The target was the energy transducer TonB from Dysgonomonas.

Target sequence: MRSMFFYLFFYIAIICNAQTNGNVLITTEPMPTYPGGESALYSFIEKNLEYPKSVQKQGIEGQVVVQFNIAPNGEVVNVRIKEGLESSCDSAVVRMVKMMPKWIPVNKNRLSDEFTLPVIFKLKSE

Starting minibinder: MKEKYQEVAIDVYNKYMKKGQIMVLNRLRRILKQIVENGLTEELYLELIEEVEKNFDPEKAEKIKEEFEKFIEELA

The predicted pose of the binder on its target:
């Protein structure tokens, strides 16, 4: 019920905004793709992510969110940490991302929009 | 405000997505980015809703749509 009213109100606001903005159409940019698809990406992460032993001994688990762009030649560039966990984990993620093979780029003439990759550090259950 | 859409997308990822859905995360994040940068349009709203409905069962999809609608209302 509430969502239905939101849709109706929102739809009216969209029409008014489009008229004010001269009907500018904005489409989202296609995403670059990892060679072999999403399953290959996760296999790469599993094989190449280094979980620092000191962090494991401290029982620290969590998520690192890394961002990067894909250059027209497919290279990963501008690697940065959006949300960190621990400095050595953050460094391990940056190193891993820099080891990636060339991606399949969106556009041969410009840098892609950033790609956001959450990376999980989880201790094995024992 | 400009970075808020990234936090919203990551929060939705953490609550409702699994590791096999990174492309869904990035698609949703980019749609939200366009809404923030260029203003909401019917096309962008429909793209957002379609992406959510395509990738989630109806119960999760409704909750995710509510979170995005709250964010969009805060922009106005």
């Amino acid at each position: 019920m509430r969502s239905m009213f939101f849709y109706l109100f929102f739809y009216i606001a969209i029409i008014c905004n489009a008229q004010t903005n001269g009907n500018v159409l904005i489409t989202t940019e296609p995403m670059p793709t990892y060679p072999g698809g999403e399953s290959a990406l996760y296999s790469f992460i599993e094989k190449n992510l280094e979980y620092p032993k000191s962090v494991q001994k401290q029982g620290i688990e969590g998520q690192v969110v890394v961002q990067f762009n894909i250059a027209p030649n497919g290279e990963v560039v501008n690697v940065r940490i959006k949300e960190g966990l621990e400095s050595s984990c953050d460094s391990a993620v940056v190193r891993m991302v820099k080891m990636m093979p060339k991606w399949i780029p969106v556009n041969k003439n410009r840098l892609s929009d950033e790609f956001t990759l959450p990376v999980i550090f989880k201790l094995k259950s024992e | 405000m400009k970075e808020k859409y990234q936090e919203v997308a990551i929060d939705v990822y953490n609550k409702y997505m699994k590791k096999g859905q990174i492309m869904v995360l990035n698609r949703l994040r980019r749609i939200l980015k366009q809404i923030v940068e260029n203003g909401l349009t019917e096309e962008l709203y429909l793209e957002l809703i379609e992406e959510v409905e395509k990738n989630f069962d109806p119960e999760k999809a409704e909750k995710i749509k509510e979170e995005f609608e709250k964010f969009i209302e805060e922009l106005a």

All structures and binding effects described here were computed, not measured.

Introduced into the binder, glutamate in place of Gln34 and aspartate in place of Glu50 improved the predicted affinity. Position 34, in helix 2, still rested against target Thr28, while Asp50, in helix 3, gained a contact with target Val24. That gain may have helped, although other contacts were lost and neither mutation was tested alone. The variant became the reference, the design on which further steps were built and judged.

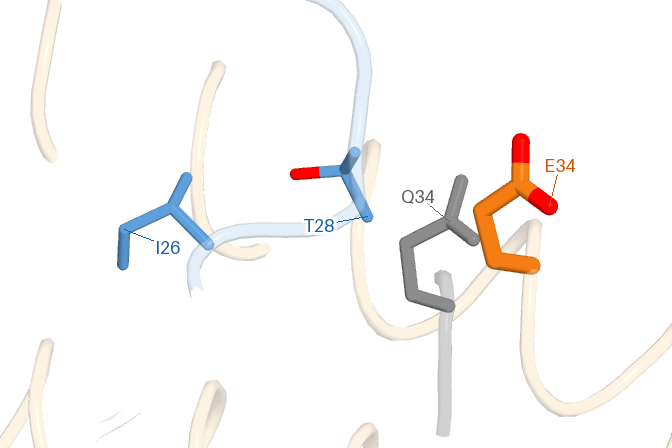
Glutamate in place of Gln34 near target Ile26 and Thr28, with the old side chain gray, the new one orange and target residues blue. Dashes in these pictures mark polar contacts in a single prediction; some don't hold up in repeat predictions, and the text doesn't count them.

For histidine in place of Arg29 and serine in place of Glu62, the predicted change in binding was a decrease. From helix 2, Arg29 had formed salt bridges with target Asp113 and Glu114 and hydrogen bonds to Thr116 and the Glu114 backbone. Histidine, shorter and mostly uncharged, only leaned on Glu114. Position 62 lay off the interface, so the missing arginine was the likelier cause.

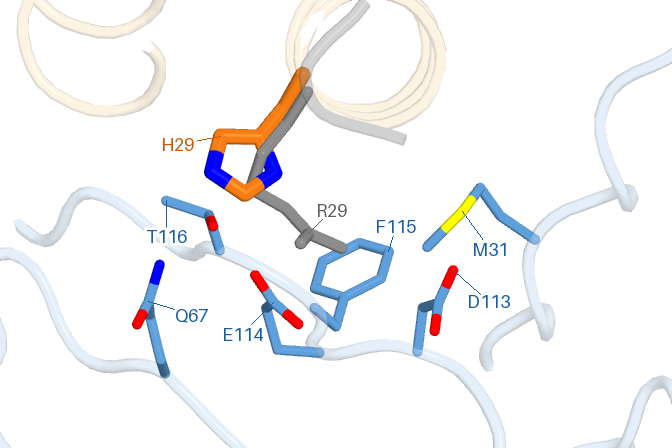
Histidine in place of Arg29, with target Asp113, Glu114 and Thr116.

With lysine in place of Met23 and leucine in place of Ile49, modelled binding deteriorated. Lys23, in helix 2, kept a backbone hydrogen bond to target Glu38 but lost methionine's packing against Glu38 and Phe115, and the binder shifted. Position 49 made no lasting contact, which suggested that the trouble was a charge where a nonpolar side chain had fitted.

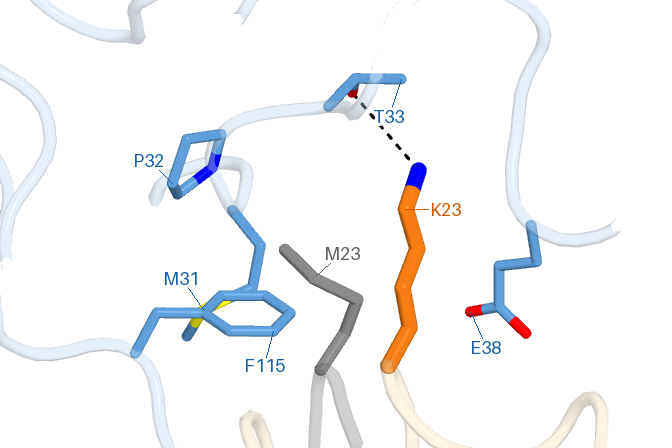
Lysine in place of Met23, with target Met31, Glu38 and Phe115.

Isoleucine in place of Gly20 and aspartate in place of Glu53 left the reference with a large predicted advantage. Loop residue Ile20 gained contact with target Tyr42, but neighboring binder Ile22 stopped packing against target Glu38. Position 53 stayed clear of the target. Glycine allows backbone angles that other residues resist, and the loop may have needed that freedom.

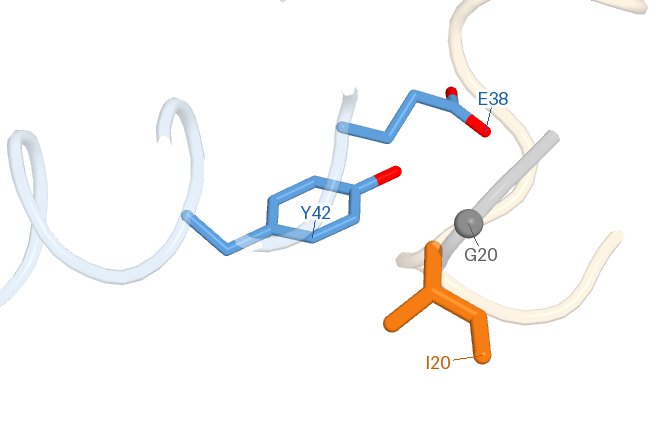
Isoleucine in place of Gly20, with target Glu38 and Tyr42.

Threonine in place of Tyr13 and tryptophan in place of Leu40 severely compromised the computed affinity. Tyr13, in helix 1, had lain against target Pro118, a favorable pairing of rings that the small threonine could not reproduce. Trp40 preserved its loop's contact with target Phe10, so suspicion fell mainly on position 13.

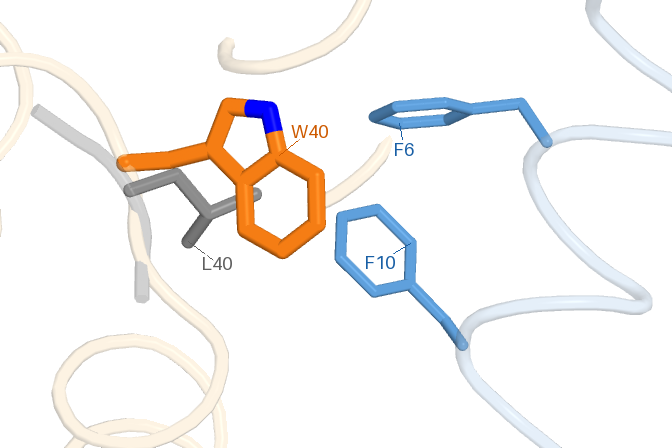
Tryptophan in place of Leu40, with target Phe6 and Phe10.

For serine in place of Leu46 and tyrosine in place of Glu47, essentially no change in binding was predicted. In helix 3, position 46 let go of target Ile14 and Asn17, and position 47 lost its hydrogen bonds to target Thr27 and Thr28, resting on Thr27 instead. The binder shifted and its Arg30 reached target Ile26 and Glu29, perhaps compensating. The reference was kept.

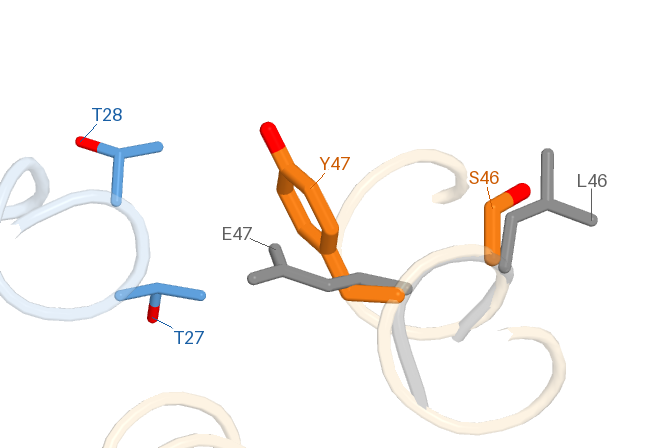
Tyrosine in place of Glu47 and serine in place of Leu46 near target Thr27 and Thr28, with the old binder overlaid on the new pose.

With phenylalanine in place of Tyr5 and valine in place of Ile10, both in helix 1, predicted binding held steady. Tyr5 had only grazed target Glu114. The smaller Val10 lost target Glu83 and Thr116 but kept Val65 as the binder shifted, so these conservative mutations apparently preserved enough nonpolar contact. Neither was carried forward.

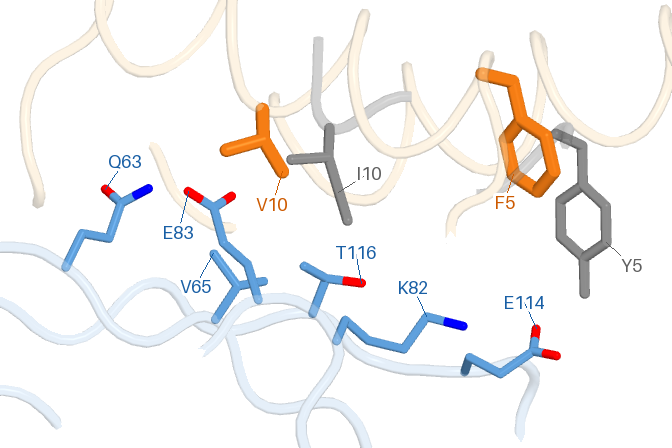
Valine in place of Ile10 and phenylalanine in place of Tyr5, with target Val65, Glu83, Glu114 and Thr116.

Against the reference, glutamate in place of Tyr13 and tryptophan in place of Lys70 fell far behind in modelled binding. Glu13 still touched target Pro118, and position 70, in helix 4, had no stable partner on the target. Touching the proline was perhaps not enough, since a carboxylate is costly to strip of water and a poor substitute for an aromatic face.

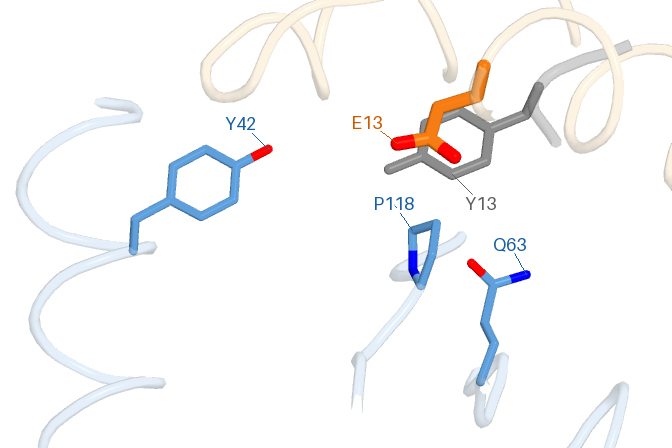
Glutamate in place of Tyr13, with target Tyr42, Gln63 and Pro118.

Introduced into helix 2, asparagine in place of Ile22 and leucine in place of Arg30 weakened the predicted affinity. Ile22 had nestled among target Glu38, Phe115, Leu117 and Pro118; asparagine added a hydrogen bond to Glu38 but packed only against Phe115. Leu30 gave up salt bridges to target Glu29 and Asp113. Either the thinner hydrophobic contact or the missing charge could have been responsible.

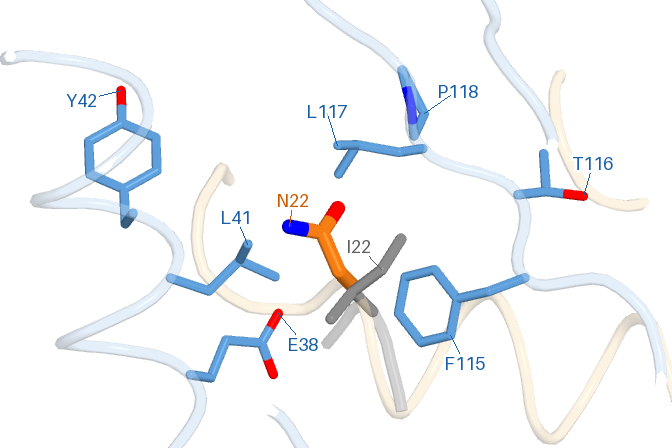
Asparagine in place of Ile22, with target Glu38, Phe115, Leu117 and Pro118.

For tyrosine in place of Gly20 and histidine in place of Lys33, the computed change in binding was a large decrease. The variant could not be placed reliably on the target, so its contacts offered no explanation. In the reference, Gly20 brushed target Glu38 and Tyr42, and Lys33, in helix 2, formed a salt bridge with target Asp113. A strained loop and a lost charge were both plausible.

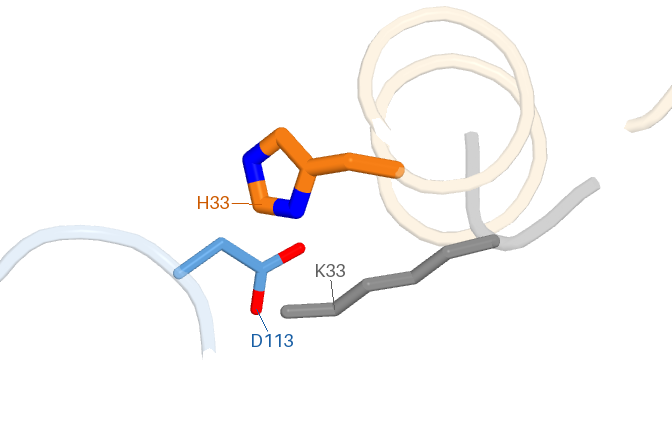
Histidine in place of Lys33 near target Asp113, with the variant overlaid on the earlier design's pose.

With methionine in place of both Tyr13 and Gly20, predicted binding deteriorated sharply. Met20 gained a backbone hydrogen bond to target Tyr42, but Met13 did not hold target Pro118, and binder Ile22 traded its packing against target Glu38 and Pro118 for Leu41. A flexible nonpolar chain seemed unable to stand in for the ring, the glycine, or both.

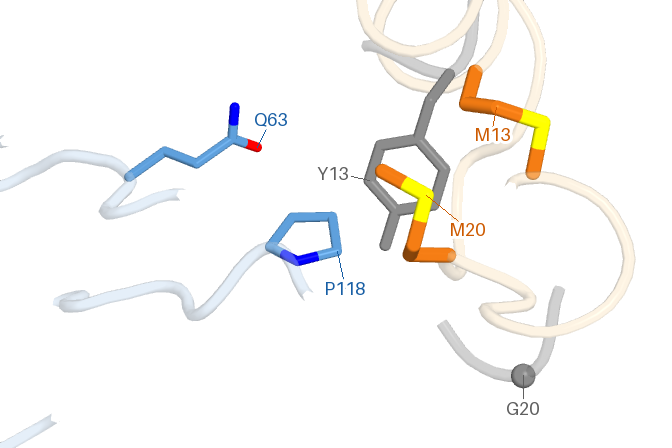
Methionine in place of Gly20 and Tyr13 near target Gln63 and Pro118, with the old binder overlaid on the new pose.

Asparagine in place of Glu34 and alanine in place of Glu69 roughly tied with the reference in expected binding. Asn34 exchanged packing against target Thr28 for a hydrogen bond to it, and Glu69, in helix 4, had only skimmed target Tyr7. Little appeared to be won or lost in this step, and the reference stayed.

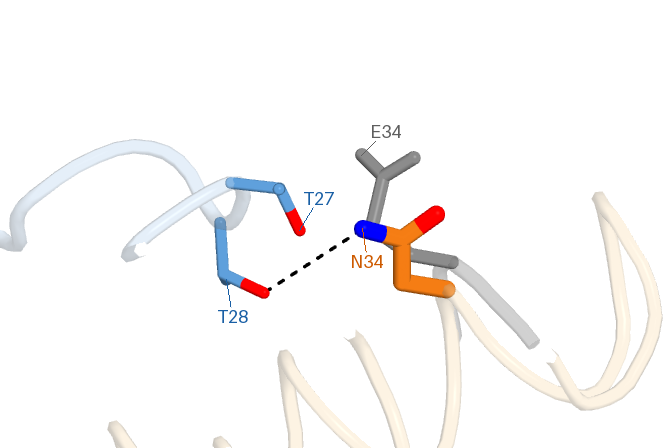
Asparagine in place of Glu34, with target Thr27 and Thr28.

Arginine in place of Tyr5 and methionine in place of Glu69 gave a lower modelled affinity. Neither new side chain engaged the target, and the old ones had hardly done so. The cost may have been indirect: in helix 1, Gln6 lost its hydrogen bond to target Gln67, and Ile10 came away from target Val65.

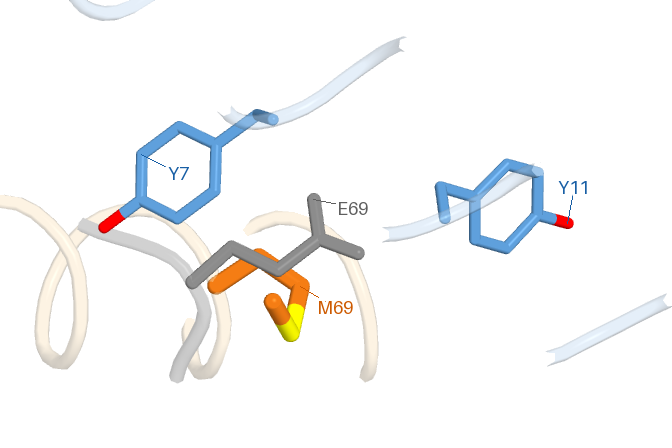
Methionine in place of Glu69, with target Tyr7 and Tyr11.

For valine in place of Leu25 and leucine in place of Glu69, a steep decrease in binding was predicted. Leu25, in helix 2, had pressed against target Pro118, and valine, shorter and less suited to helices, no longer did. Position 69 had little contact to lose, making position 25 the more probable cause.

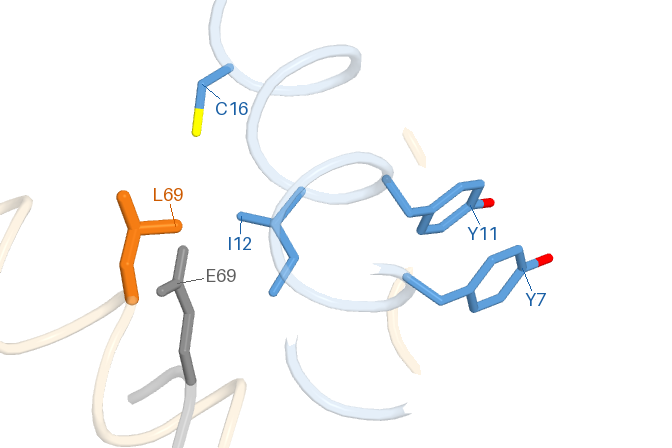
Leucine in place of Glu69, with target Tyr7, Tyr11, Ile12 and Cys16.

With asparagine in place of Leu25 and serine in place of Glu34, computed binding worsened greatly. No trustworthy arrangement of the complex emerged, leaving the new contacts unknown. Position 34 had tolerated other polar residues beside target Thr28, which pointed tentatively to the loss of leucine's nonpolar cover over target Pro118.

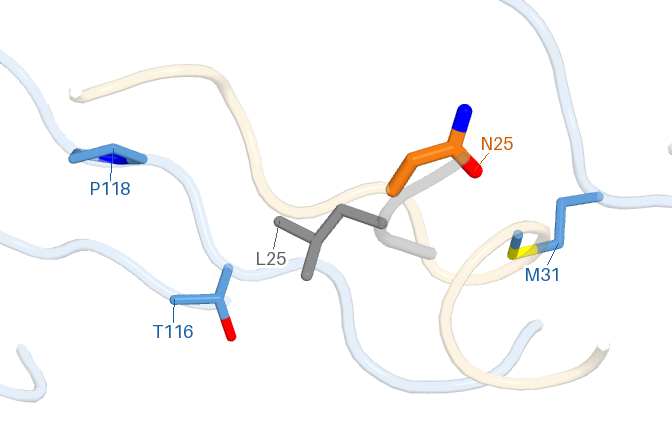
Asparagine in place of Leu25, with target Met31, Thr116 and Pro118.

Against the reference, serine in place of Met1 and aspartate in place of Glu7 gave the variant the advantage in predicted binding. Glu7, in helix 1, had lacked a steady partner, whereas the shorter Asp7 formed a salt bridge with target Lys82, despite the like charge of nearby Glu83. Binder Ile10 also settled against Lys82. Position 1 remained off the interface, so the salt bridge was the likelier contributor. This variant became the reference.

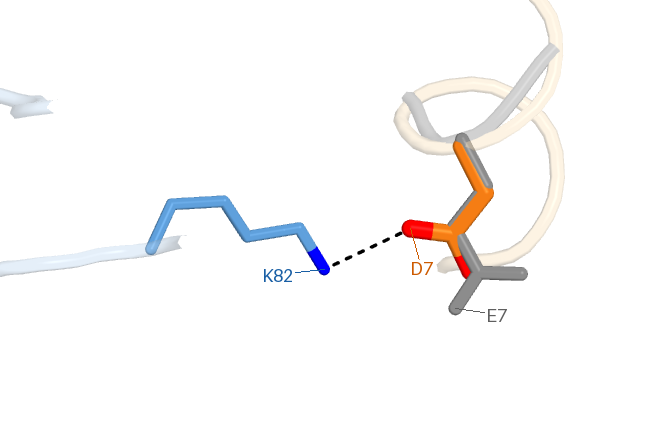
Aspartate in place of Glu7, with target Lys82.

Introduced into that reference, proline in place of Tyr5 and phenylalanine in place of Leu40 compromised the expected affinity. Phe40 found target Phe9, but the hydrogen bond that Tyr5 now made to target Glu114 disappeared, as did those from binder Gln6 to target Gln67 and Glu114. Proline, which lacks a backbone amide hydrogen, may have distorted helix 1.

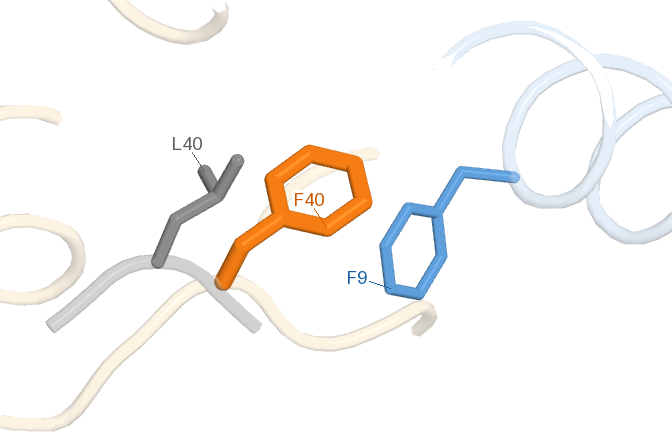
Phenylalanine in place of Leu40, with target Phe9.

The best design overall carried serine in place of Met1, aspartate in place of Glu7, glutamate in place of Gln34 and aspartate in place of Glu50. It was predicted to bind far better than the starting minibinder, with a confidently modelled interface.

Final sequence: SKEKYQDVAIDVYNKYMKKGQIMVLNRLRRILKEIVENGLTEELYLELIDEVEKNFDPEKAEKIKEEFEKFIEELA

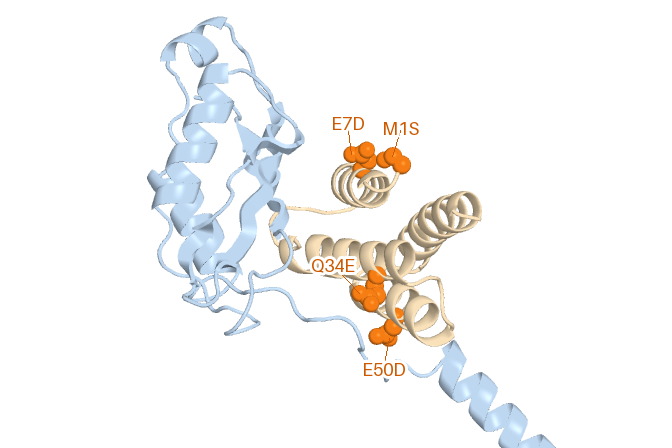
The final complex, with the target pale blue, the binder pale orange and side chains that differ from the start as orange spheres.

The predictions favored a binder with a nonpolar center: an aromatic ring at 13 and leucine at 25 against target Pro118, with Ile22 and Met23 covering the patch around target Phe115, and glycine at 20 in the adjoining loop. They also favored long, positive side chains at 29, 30 and 33 facing target Asp113 and Glu114. Along helix 1, the preferred design set Gln6 against target Gln67 and Glu114, a short acid at 7 beside target Lys82, and a branched nonpolar residue at 10 on target Val65. Binder Asn14 and Asn26 supplied hydrogen bonds but were never varied, while positions 34, 46 and 47 appeared more forgiving.

Because the mutations came in pairs, these assignments remained inferences. The largest predicted losses accompanied replacement of binder Tyr13, Gly20 or Leu25. The predictions also argued against polar residues at 22 or 23, removal of helix 2's positive charges facing the acidic patch, and proline within helix 1.